Designing a nanobody against a DUF1249 protein

The target is a DUF1249 domain-containing protein from Gammaproteobacteria.

Target sequence: MLGSGYRLWHGEAPRSFAGLMAVYESNYRRLLVLAPGLDTLEAAVSRVPGCLDLHLRVLERHRYTTLLHLTYYFDEPGGGLRADPDLTIRVYHDARQAEAVACTRPQRGGGEGCTLAGRWRMNRFLEKWLAYCLAQGHGFPPAARPRRARLAAADPAVP

Starting nanobody, numbered sequentially along the chain: EVQLAESGGGLVEPGGSLRLSCAASGRTGGILGMGWGRQAPGKQRELVATIMGNGKTNYVDSVKGRFTISRDNAKNTVYLQMNSLKPEDTAVYYCNAEVLGRGYDFYDSWGQGTQVTVSS

Co-folded model of the target and the binder:
């Protein structure tokens, strides 16, 4: 590969449960490089001249998990905006994993997104996409205001 | 669909120079990066130089210091300046774009290629 690190990946990990967990761990590490202040972030846009704008929004925040949205936006023919790849990402801080949420309807037998193959495909895509974003220089830096001393006692989402 | 049109290939003596150009057209909004690949006779096609939207470049070792990739963002055009050409640089050179695909995928778009021949 040339240009970006995502094209120089090693041969793909075996499509297995252990392989999927390794992808989740890789996604966590890259996501924290991209958004080191994720524990306080709500919504932000990363703009790099000559590159697509990268949009991040935290949807839900719990003590051990964070749910966020990450996407580009494109103009549609006929008006409006299309989010693409339009990913919802769940971060498991205690497990140091991040997954692109592929399974949205488990009770209805799920679609391909609920299978190992579907989860693997979306999360390998996320791994590749995060590497690309980092190589382009995207980032969501922490808020500029100093943290209070008591904030250090919280369970922050830092690597 | 992204369309790529190369130009600038030709015959040159060892030590000479050529400048390749590639214009992108069509659905260019999803282009994530551009580059040049080459395919020598009997070999697999390989990327040799890439450039990202932020201007970051990368090269294979065999062309570092001799080839320079650049882009004109206003025209969706990339260039490959090839200096100190060697017979082993003889190949068909292809423009490449990596494009965000629908359905959680990336795909490569390739041009038709332009022949570069380095011969004494």
């Amino acid at each position: 590969m040339l240009g970006s690190g995502y094209r120089l990946w090693h041969g793909e990990a075996p499509r297995s449960f252990a392989g999927l967990m390794a992808v989740y761990e890789s996604n966590y590490r890259r996501l924290l490089v991209l958004a080191p202040g994720l524990d306080t972030l709500e919504a932000a846009v990363s703009r790099v001249p000559g590159c697509l704008d990268l949009h991040l929004r935290v949807l839900e925040r719990h003590r051990y998990t964070t749910l966020l949205h990450l996407t580009y936006y494109f103009d549609e023919p006929g008006g409006g905006l299309r989010a693409d790849p339009d990913l919802t990402i769940r971060v498991y801080h205690d497990a140091r994993q991040a997954e692109a949420v592929a399974c949205t309807r488990p009770q209805r037998g799920g679609g391909e997104g609920c299978t190992l193959a579907g989860r693997w495909r979306m999360n390998r895509f996320l791994e590749k996409w995060l590497a690309y974003c980092l190589a382009q220089g995207h980032g969501f830096p922490p808020a500029a205001r100093p943290r209070r001393a008591r904030l250090a006692a919280a369970d922050p989402a830092v690597p | 669909e992204v369309q790529l049109a190369e130009s600038g290939g030709g015959l040159v003596e060892p030590g000479g120079s050529l400048r390749l150009s590639c214009a992108a057209s069509g659905r260019t909004g999803g282009i994530l990066g551009m580059g040049w690949g080459r395919q020598a006779p009997g070999k697999q096609r390989e990327l040799v130089a890439t450039i990202m939207g932020n201007g970051k470049t990368n090269y294979v070792d065999s062309v570092k210091g001799r080839f320079t990739i650049s882009r004109d963002n206003a025209k969706n055009t990339v260039y490959l300046q090839m200096n100190s050409l060697k017979p082993e640089d003889t190949a068909v050179y292809y423009c490449n774009a990596e494009v965000l695909g629908r359905g959680y995928d990336f795909y490569d778009s390739w041009g038709q290629g332009t022949q570069v021949t380095v011969s004494s």

All structures and outcomes here are computed, and none comes from an experiment.

Scoring the nanobody variant G30V/K56F/Y104W suggests much poorer binding to the target. In the starting design, our first reference, Y104 of CDR3 rests against the target's P85, L87, M122 and F125, while G30 (CDR1) and K56 (CDR2) only graze the surface. All three replacements add hydrophobic bulk, but the variant has no reliable pose, so we cannot see which is responsible.

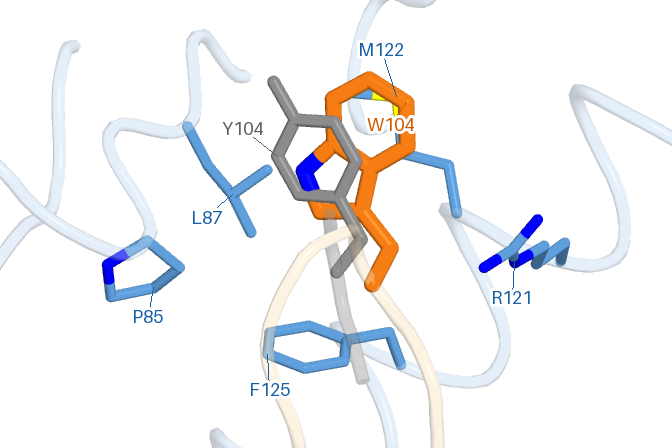
Y104W near target P85, L87, M122 and F125, with the old side chain in gray, the new one in orange and target residues in blue. These views use one predicted model apiece and draw its polar contacts as dashes; the discussion ignores those that don't recur across predictions.

Against the target, G53P/D108T makes for a worse predicted binder. Proline at CDR2 position 53 reaches the target's G50, C51 and Q136, making more contact than glycine did. In CDR3, however, threonine gives up the salt bridge from D108 to target R7. That loss, or proline's restriction of the backbone, may outweigh the added packing.

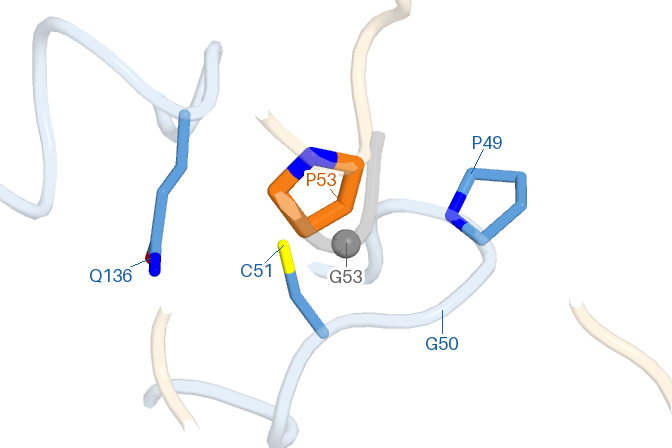
G53P with target P49, G50, C51 and Q136.

With N58L/N96Q/L100F, the nanobody is predicted to grip the target less well. Its L58 adds target S4 to an existing contact with L2, and F100 in CDR3 adds target P85 to the patch that leucine covered: Y72, F74, D84 and F125. Two hydrogen bonds disappear, though, from binder position 96 to target R7 and from the binder's G103 backbone to target R121. Extra hydrophobic contact apparently does not pay for them.

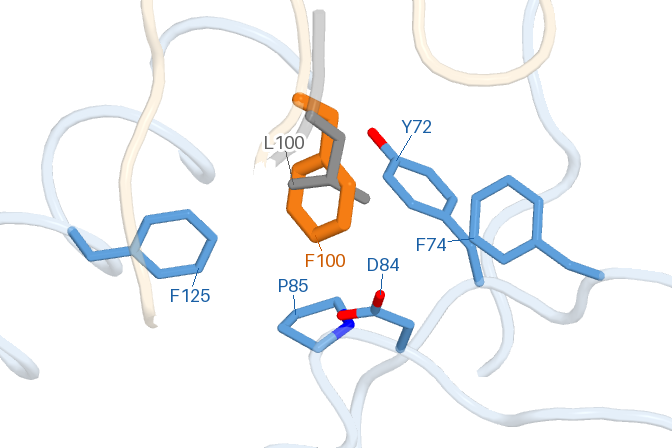
L100F with target Y72, F74, D84, P85 and F125.

Scoring G33K/E98Y/D105Y suggests better binding. In CDR1, where glycine made no lasting contact, K33 lies against the target's helical Y132 and hydrogen bonds to it. In CDR3, Y98 also settles against that ring, abandoning glutamate's links to target Y6 and R7. Position 105 only brushes target F125 before and after. The gain plausibly comes from gathering around Y132, and all three substitutions enter the reference.

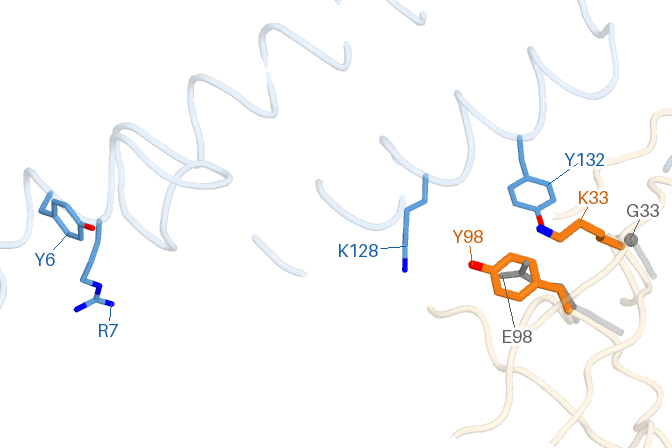
E98Y and G33K with target Y6, R7, K128 and Y132.

Against the target, L32Y/Y104F is predicted to make a far worse binder, and no dependable pose emerges. The reference's L32, in CDR1, sits against target Y132, where a rigid ring may fit less easily than leucine. Y104F removes only a hydroxyl and looks milder, but this pair cannot separate the two effects.

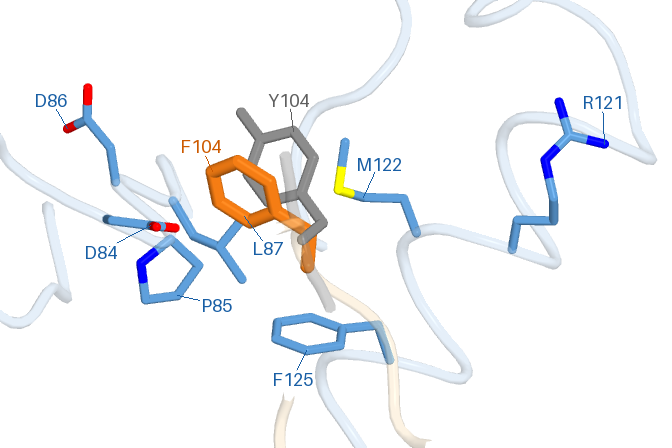
Y104F with target P85, L87, R121, M122 and F125.

With L32A/N54D, the modelled grip is much weaker, again without a trustworthy pose. Alanine shortens the side chain that meets target Y132. The reference's N54, in CDR2, hydrogen bonds to the backbone of target A135 and Q136. Asparagine can donate hydrogen bonds to backbone carbonyls and aspartate normally cannot, so either change could be costly.

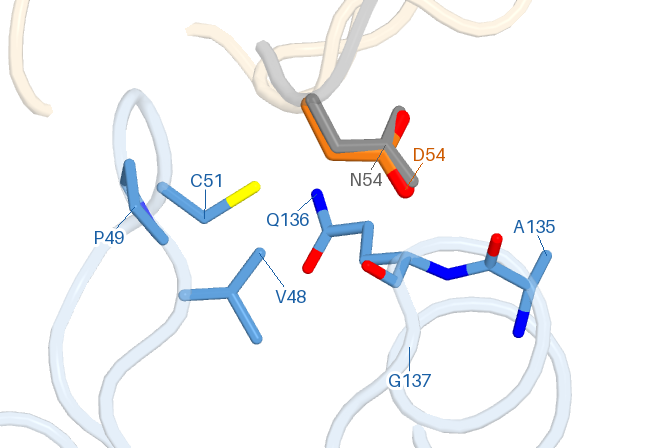
N54D, laid onto the earlier design's pose, near target A135, Q136 and G137.

Scoring G53T/K56W/G103Q suggests much poorer binding. The new contacts look attractive: the binder's T53 hydrogen bonds to target Q136 and the G50 backbone, W56 leans on target A135, and Q103 just reaches target R7. They do not explain the result. One possibility is that CDR2 or CDR3 needs its glycine to adopt a suitable shape.

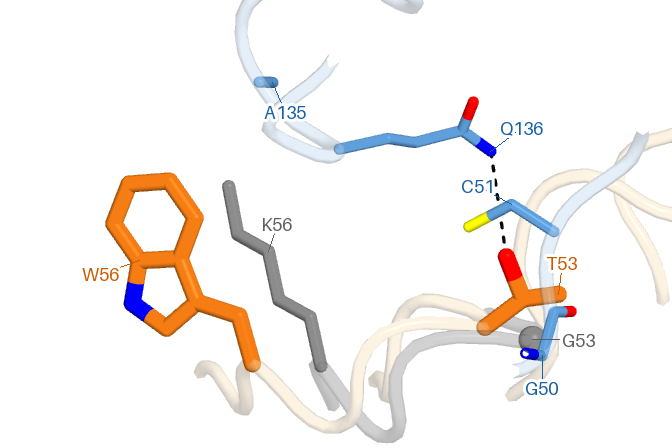
G53T and K56W with target G50, C51, A135 and Q136.

Against the target, N54H/Y98I yields a worse binder in the prediction. Histidine keeps the hydrogen bond to the target's Q136 backbone and touches V48, but loses the bond to A135. Isoleucine still meets target Y132, and the binder's F106 joins it. Meanwhile, binder K33 and M52 lose their packing on that ring, and M52 also leaves target A135, suggesting a looser fit along the helix.

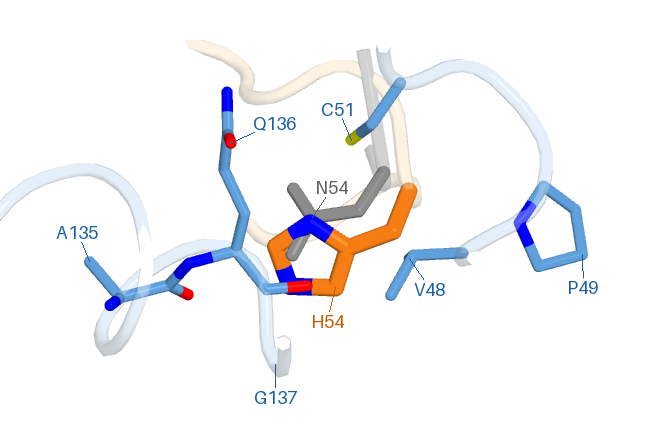
N54H with target V48, A135, Q136 and G137.

With G29S/G30R, the nanobody is expected to grip the target better. These CDR1 glycines hardly reached the target's F74, a strand residue, and both replacements now press against it. R30 also forms a salt bridge with target D84. It sits near the like-charged target R82, but the binder's R27 no longer does. Packing and charge pairing are both plausible contributors, and the pair is carried forward into the reference.

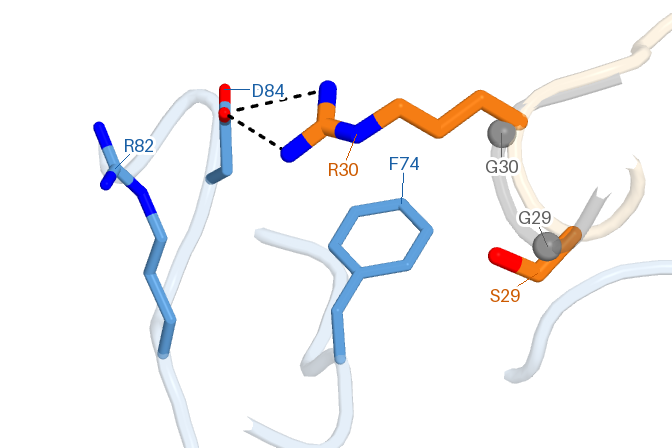
G30R and G29S with target F74, R82 and D84.

Scoring R30K/L32F suggests poorer binding. Lysine preserves the contacts with target F74 and D84 while avoiding R82. Phenylalanine reaches target Y72 and W129 as well as Y132, but the backbone hydrogen bond from binder position 32 to Y132 is gone. Binder L100 also loses target F74, and binder R102 loses its packing on R82. The larger ring may be displacing its neighbors.

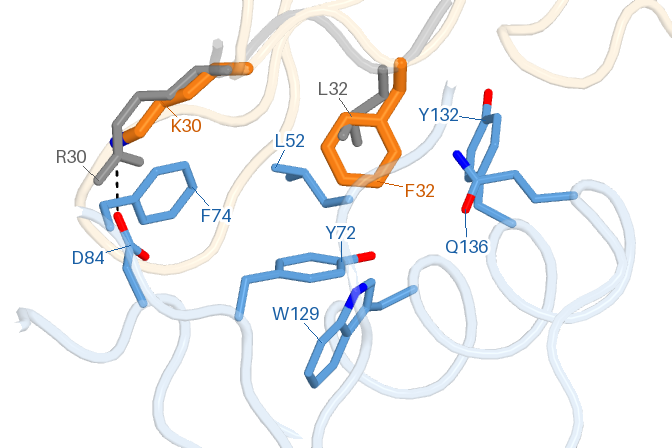
L32F and R30K with target Y72, F74, D84, W129 and Y132.

Against the target, L32D/G53A makes for a worse predicted binder. Aspartate still touches target Y132, without the backbone hydrogen bond, and alanine meets target A135. The pose shifts, creating some new contacts but pulling binder R30 away from target F74 and D84. A charged group is probably a poor substitute for leucine beside an aromatic ring, although the lost glycine could matter too.

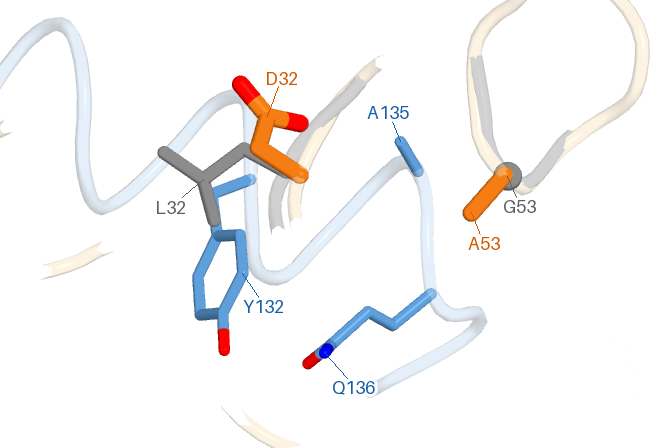
L32D and G53A with target Y132, A135 and Q136, the old binder laid onto the new pose.

With R30V/M52L/Y59V, the computed grip is weaker. Valine at 30 keeps target F74 but cannot pair with D84, and binder R27 is again close to target R82. In CDR2, leucine covers the same target residues as methionine (Y132, A135 and Q136), while position 59 makes no consistent contact either way. The less favorable charge arrangement is the most visible explanation.

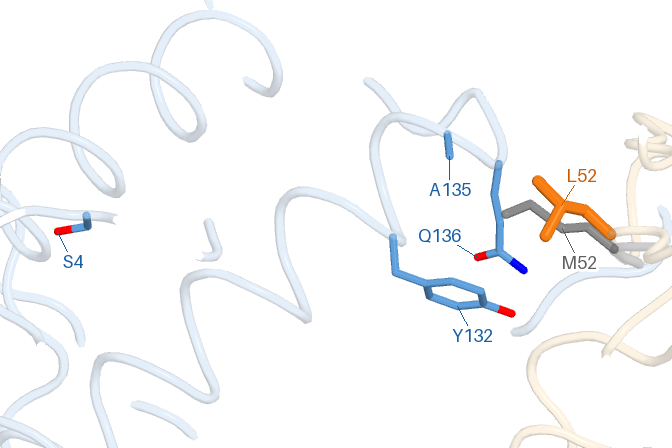
M52L with target S4, Y132, A135 and Q136.

Scoring T50E/F106I suggests poorer binding. The reference's F106, in CDR3, spans the target's helical F125, K128 and W129. Isoleucine retains only F125, and the pose moves. Neither residue at CDR2 position 50 holds a steady contact, so the lost aromatic surface is a reasonable suspect, though the added charge may act indirectly.

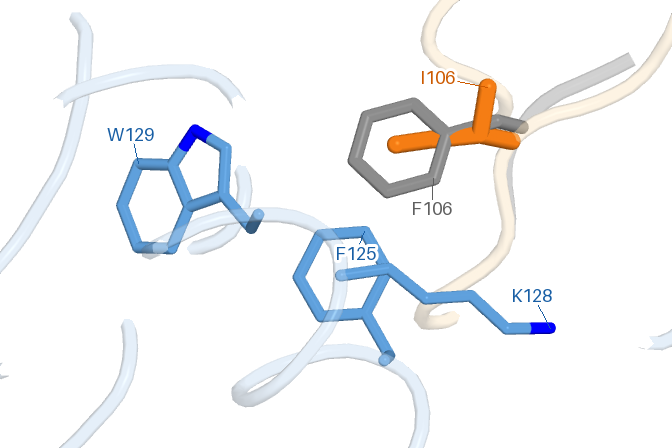
F106I with target F125, K128 and W129.

Against the target, M52L/Y98D makes for a better predicted binder. In the current reference, Y98 has no stable contact left. Aspartate there forms a salt bridge with target K128 and both touches and hydrogen bonds to Y132, which binder F106 now reaches too. Leucine at 52 keeps target Y132 and A135 but drops Q136. Matching the lysine's charge seems the likelier benefit, though it is not isolated, and both substitutions join the reference.

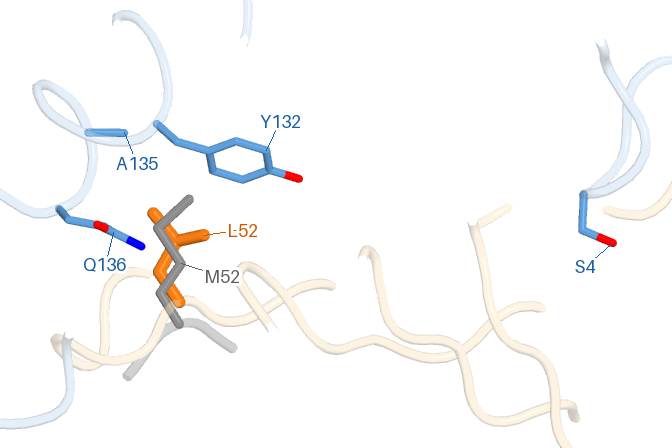
M52L with target S4, Y132, A135 and Q136.

With N54D/Y104A/F106I, the nanobody is predicted to grip far less well. Aspartate loses the hydrogen bonds to the target's A135 and Q136 backbone and touches V48 instead. Alanine keeps target M122 and F125 but falls short of P85 and L87. The pose shifts, breaking the bridge from binder D98 to target K128. Isoleucine keeps all of phenylalanine's partners this time, which directs suspicion toward the other two changes.

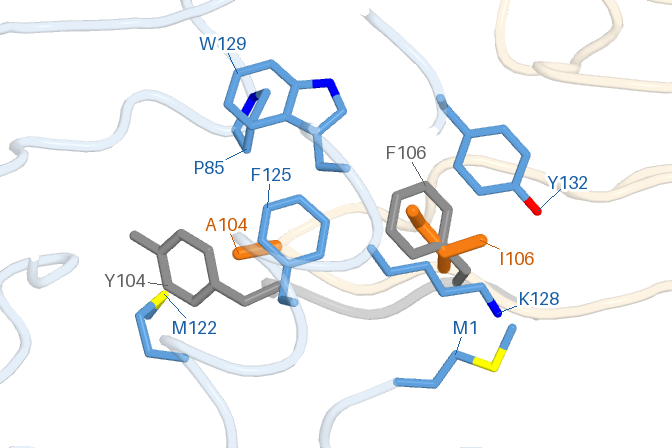
Y104A and F106I with target P85, M122, F125, K128, W129 and Y132.

Scoring R30G/R102G/Y104F suggests essentially unchanged binding, so the reference stays. Phenylalanine keeps the tyrosine's packing partners, so the hydroxyl seems dispensable and L32Y becomes the likelier cause of the earlier L32Y/Y104F result. Removing the binder's arginines sacrifices the salt bridge to target D84 and packing on F74 and R82, but also ends their likely repulsion with R82. Binder L32 gains target Y72, and L100 gains D84. These effects may cancel.

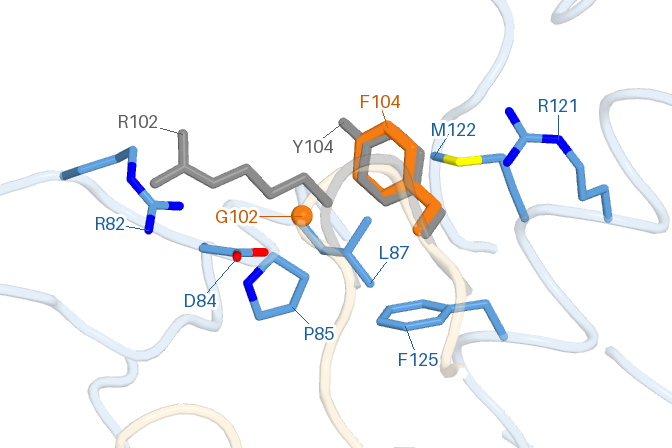
Y104F and R102G with target R82, D84, P85, L87, M122 and F125.

Against the target, L52P/Y104W is predicted to make a far worse binder. Proline in CDR2 loses target Y132 and A135, only skims Q136, and may distort the backbone. Tryptophan retains the tyrosine's partners and adds a hydrogen bond to the target's P85 backbone. The contacts point to proline, although both variants containing W104 have fared very poorly.

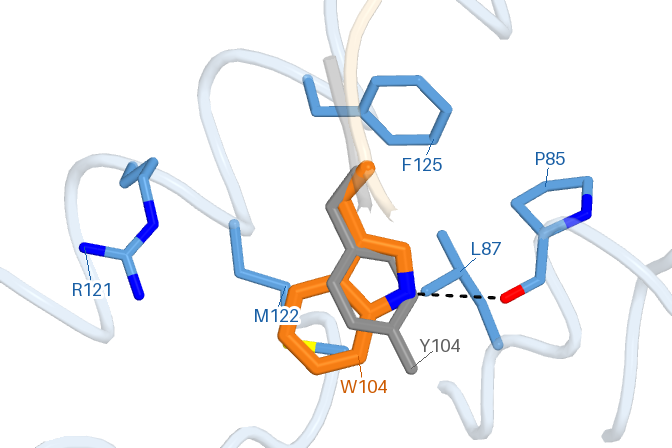
Y104W with target P85, L87, R121, M122 and F125.

With L32G/Y105F, the modelled grip is much weaker. Position 105 remains at the fringe of target F125, while glycine at 32 makes only glancing contact with target Y132 and Q136. The pose shifts and CDR1 finds new partners, with binder K33 losing its packing on Y132 and R30 leaving F74. This suggests that leucine helps hold the whole loop in place.

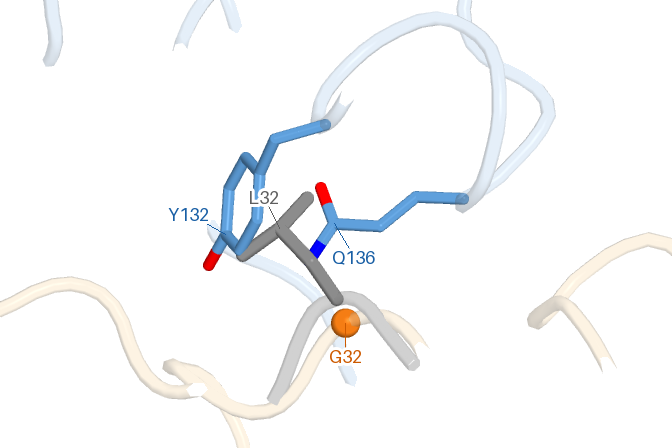
L32G with target Y132 and Q136, the old binder laid onto the new pose.

The best design overall carries G29S/G30R/G33K/M52L/E98D/D105Y. It has a confidently modelled interface and is predicted to bind far better than the starting nanobody.

Final sequence: EVQLAESGGGLVEPGGSLRLSCAASGRTSRILKMGWGRQAPGKQRELVATILGNGKTNYVDSVKGRFTISRDNAKNTVYLQMNSLKPEDTAVYYCNADVLGRGYYFYDSWGQGTQVTVSS

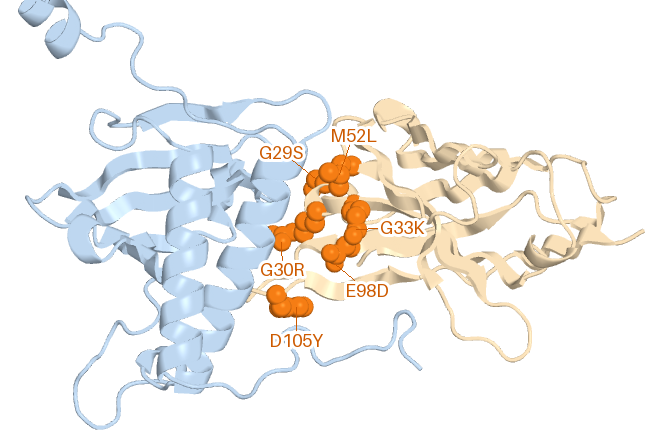
The final complex, with the target in pale blue, the binder in pale orange and side chains that differ from the start as orange spheres.

The predictions favor a binder that gathers around the target's Y132 and the helical surface beside it. That means leucine at binder position 32, the long side chain of lysine at 33, and leucine or methionine at 52. Aspartate at 98 complements target K128 and Y132, and asparagine at 54 suits the backbone of target A135 and Q136.

In CDR3, they favor hydrophobic side chains of the right size: leucine at 100 against target Y72, F74 and F125, tyrosine or perhaps phenylalanine at 104 against P85, L87, M122 and F125, and phenylalanine at 106 along F125, K128, W129 and Y132. In CDR1, serine at 29 and arginine at 30 cover target F74 and pair with D84, though that salt bridge can apparently be traded away when other changes compensate.

Because substitutions always came in groups, the cautions are inferences. The predictions argue against replacing the binder's L32, N54 or G53, against proline at 52, and against alanine or tryptophan at 104. Positive charge near target R82 also deserves care. Added bulk often brings new contacts with poorer predicted binding, so a larger side chain is worth considering only if the surrounding packing and polar bonds survive.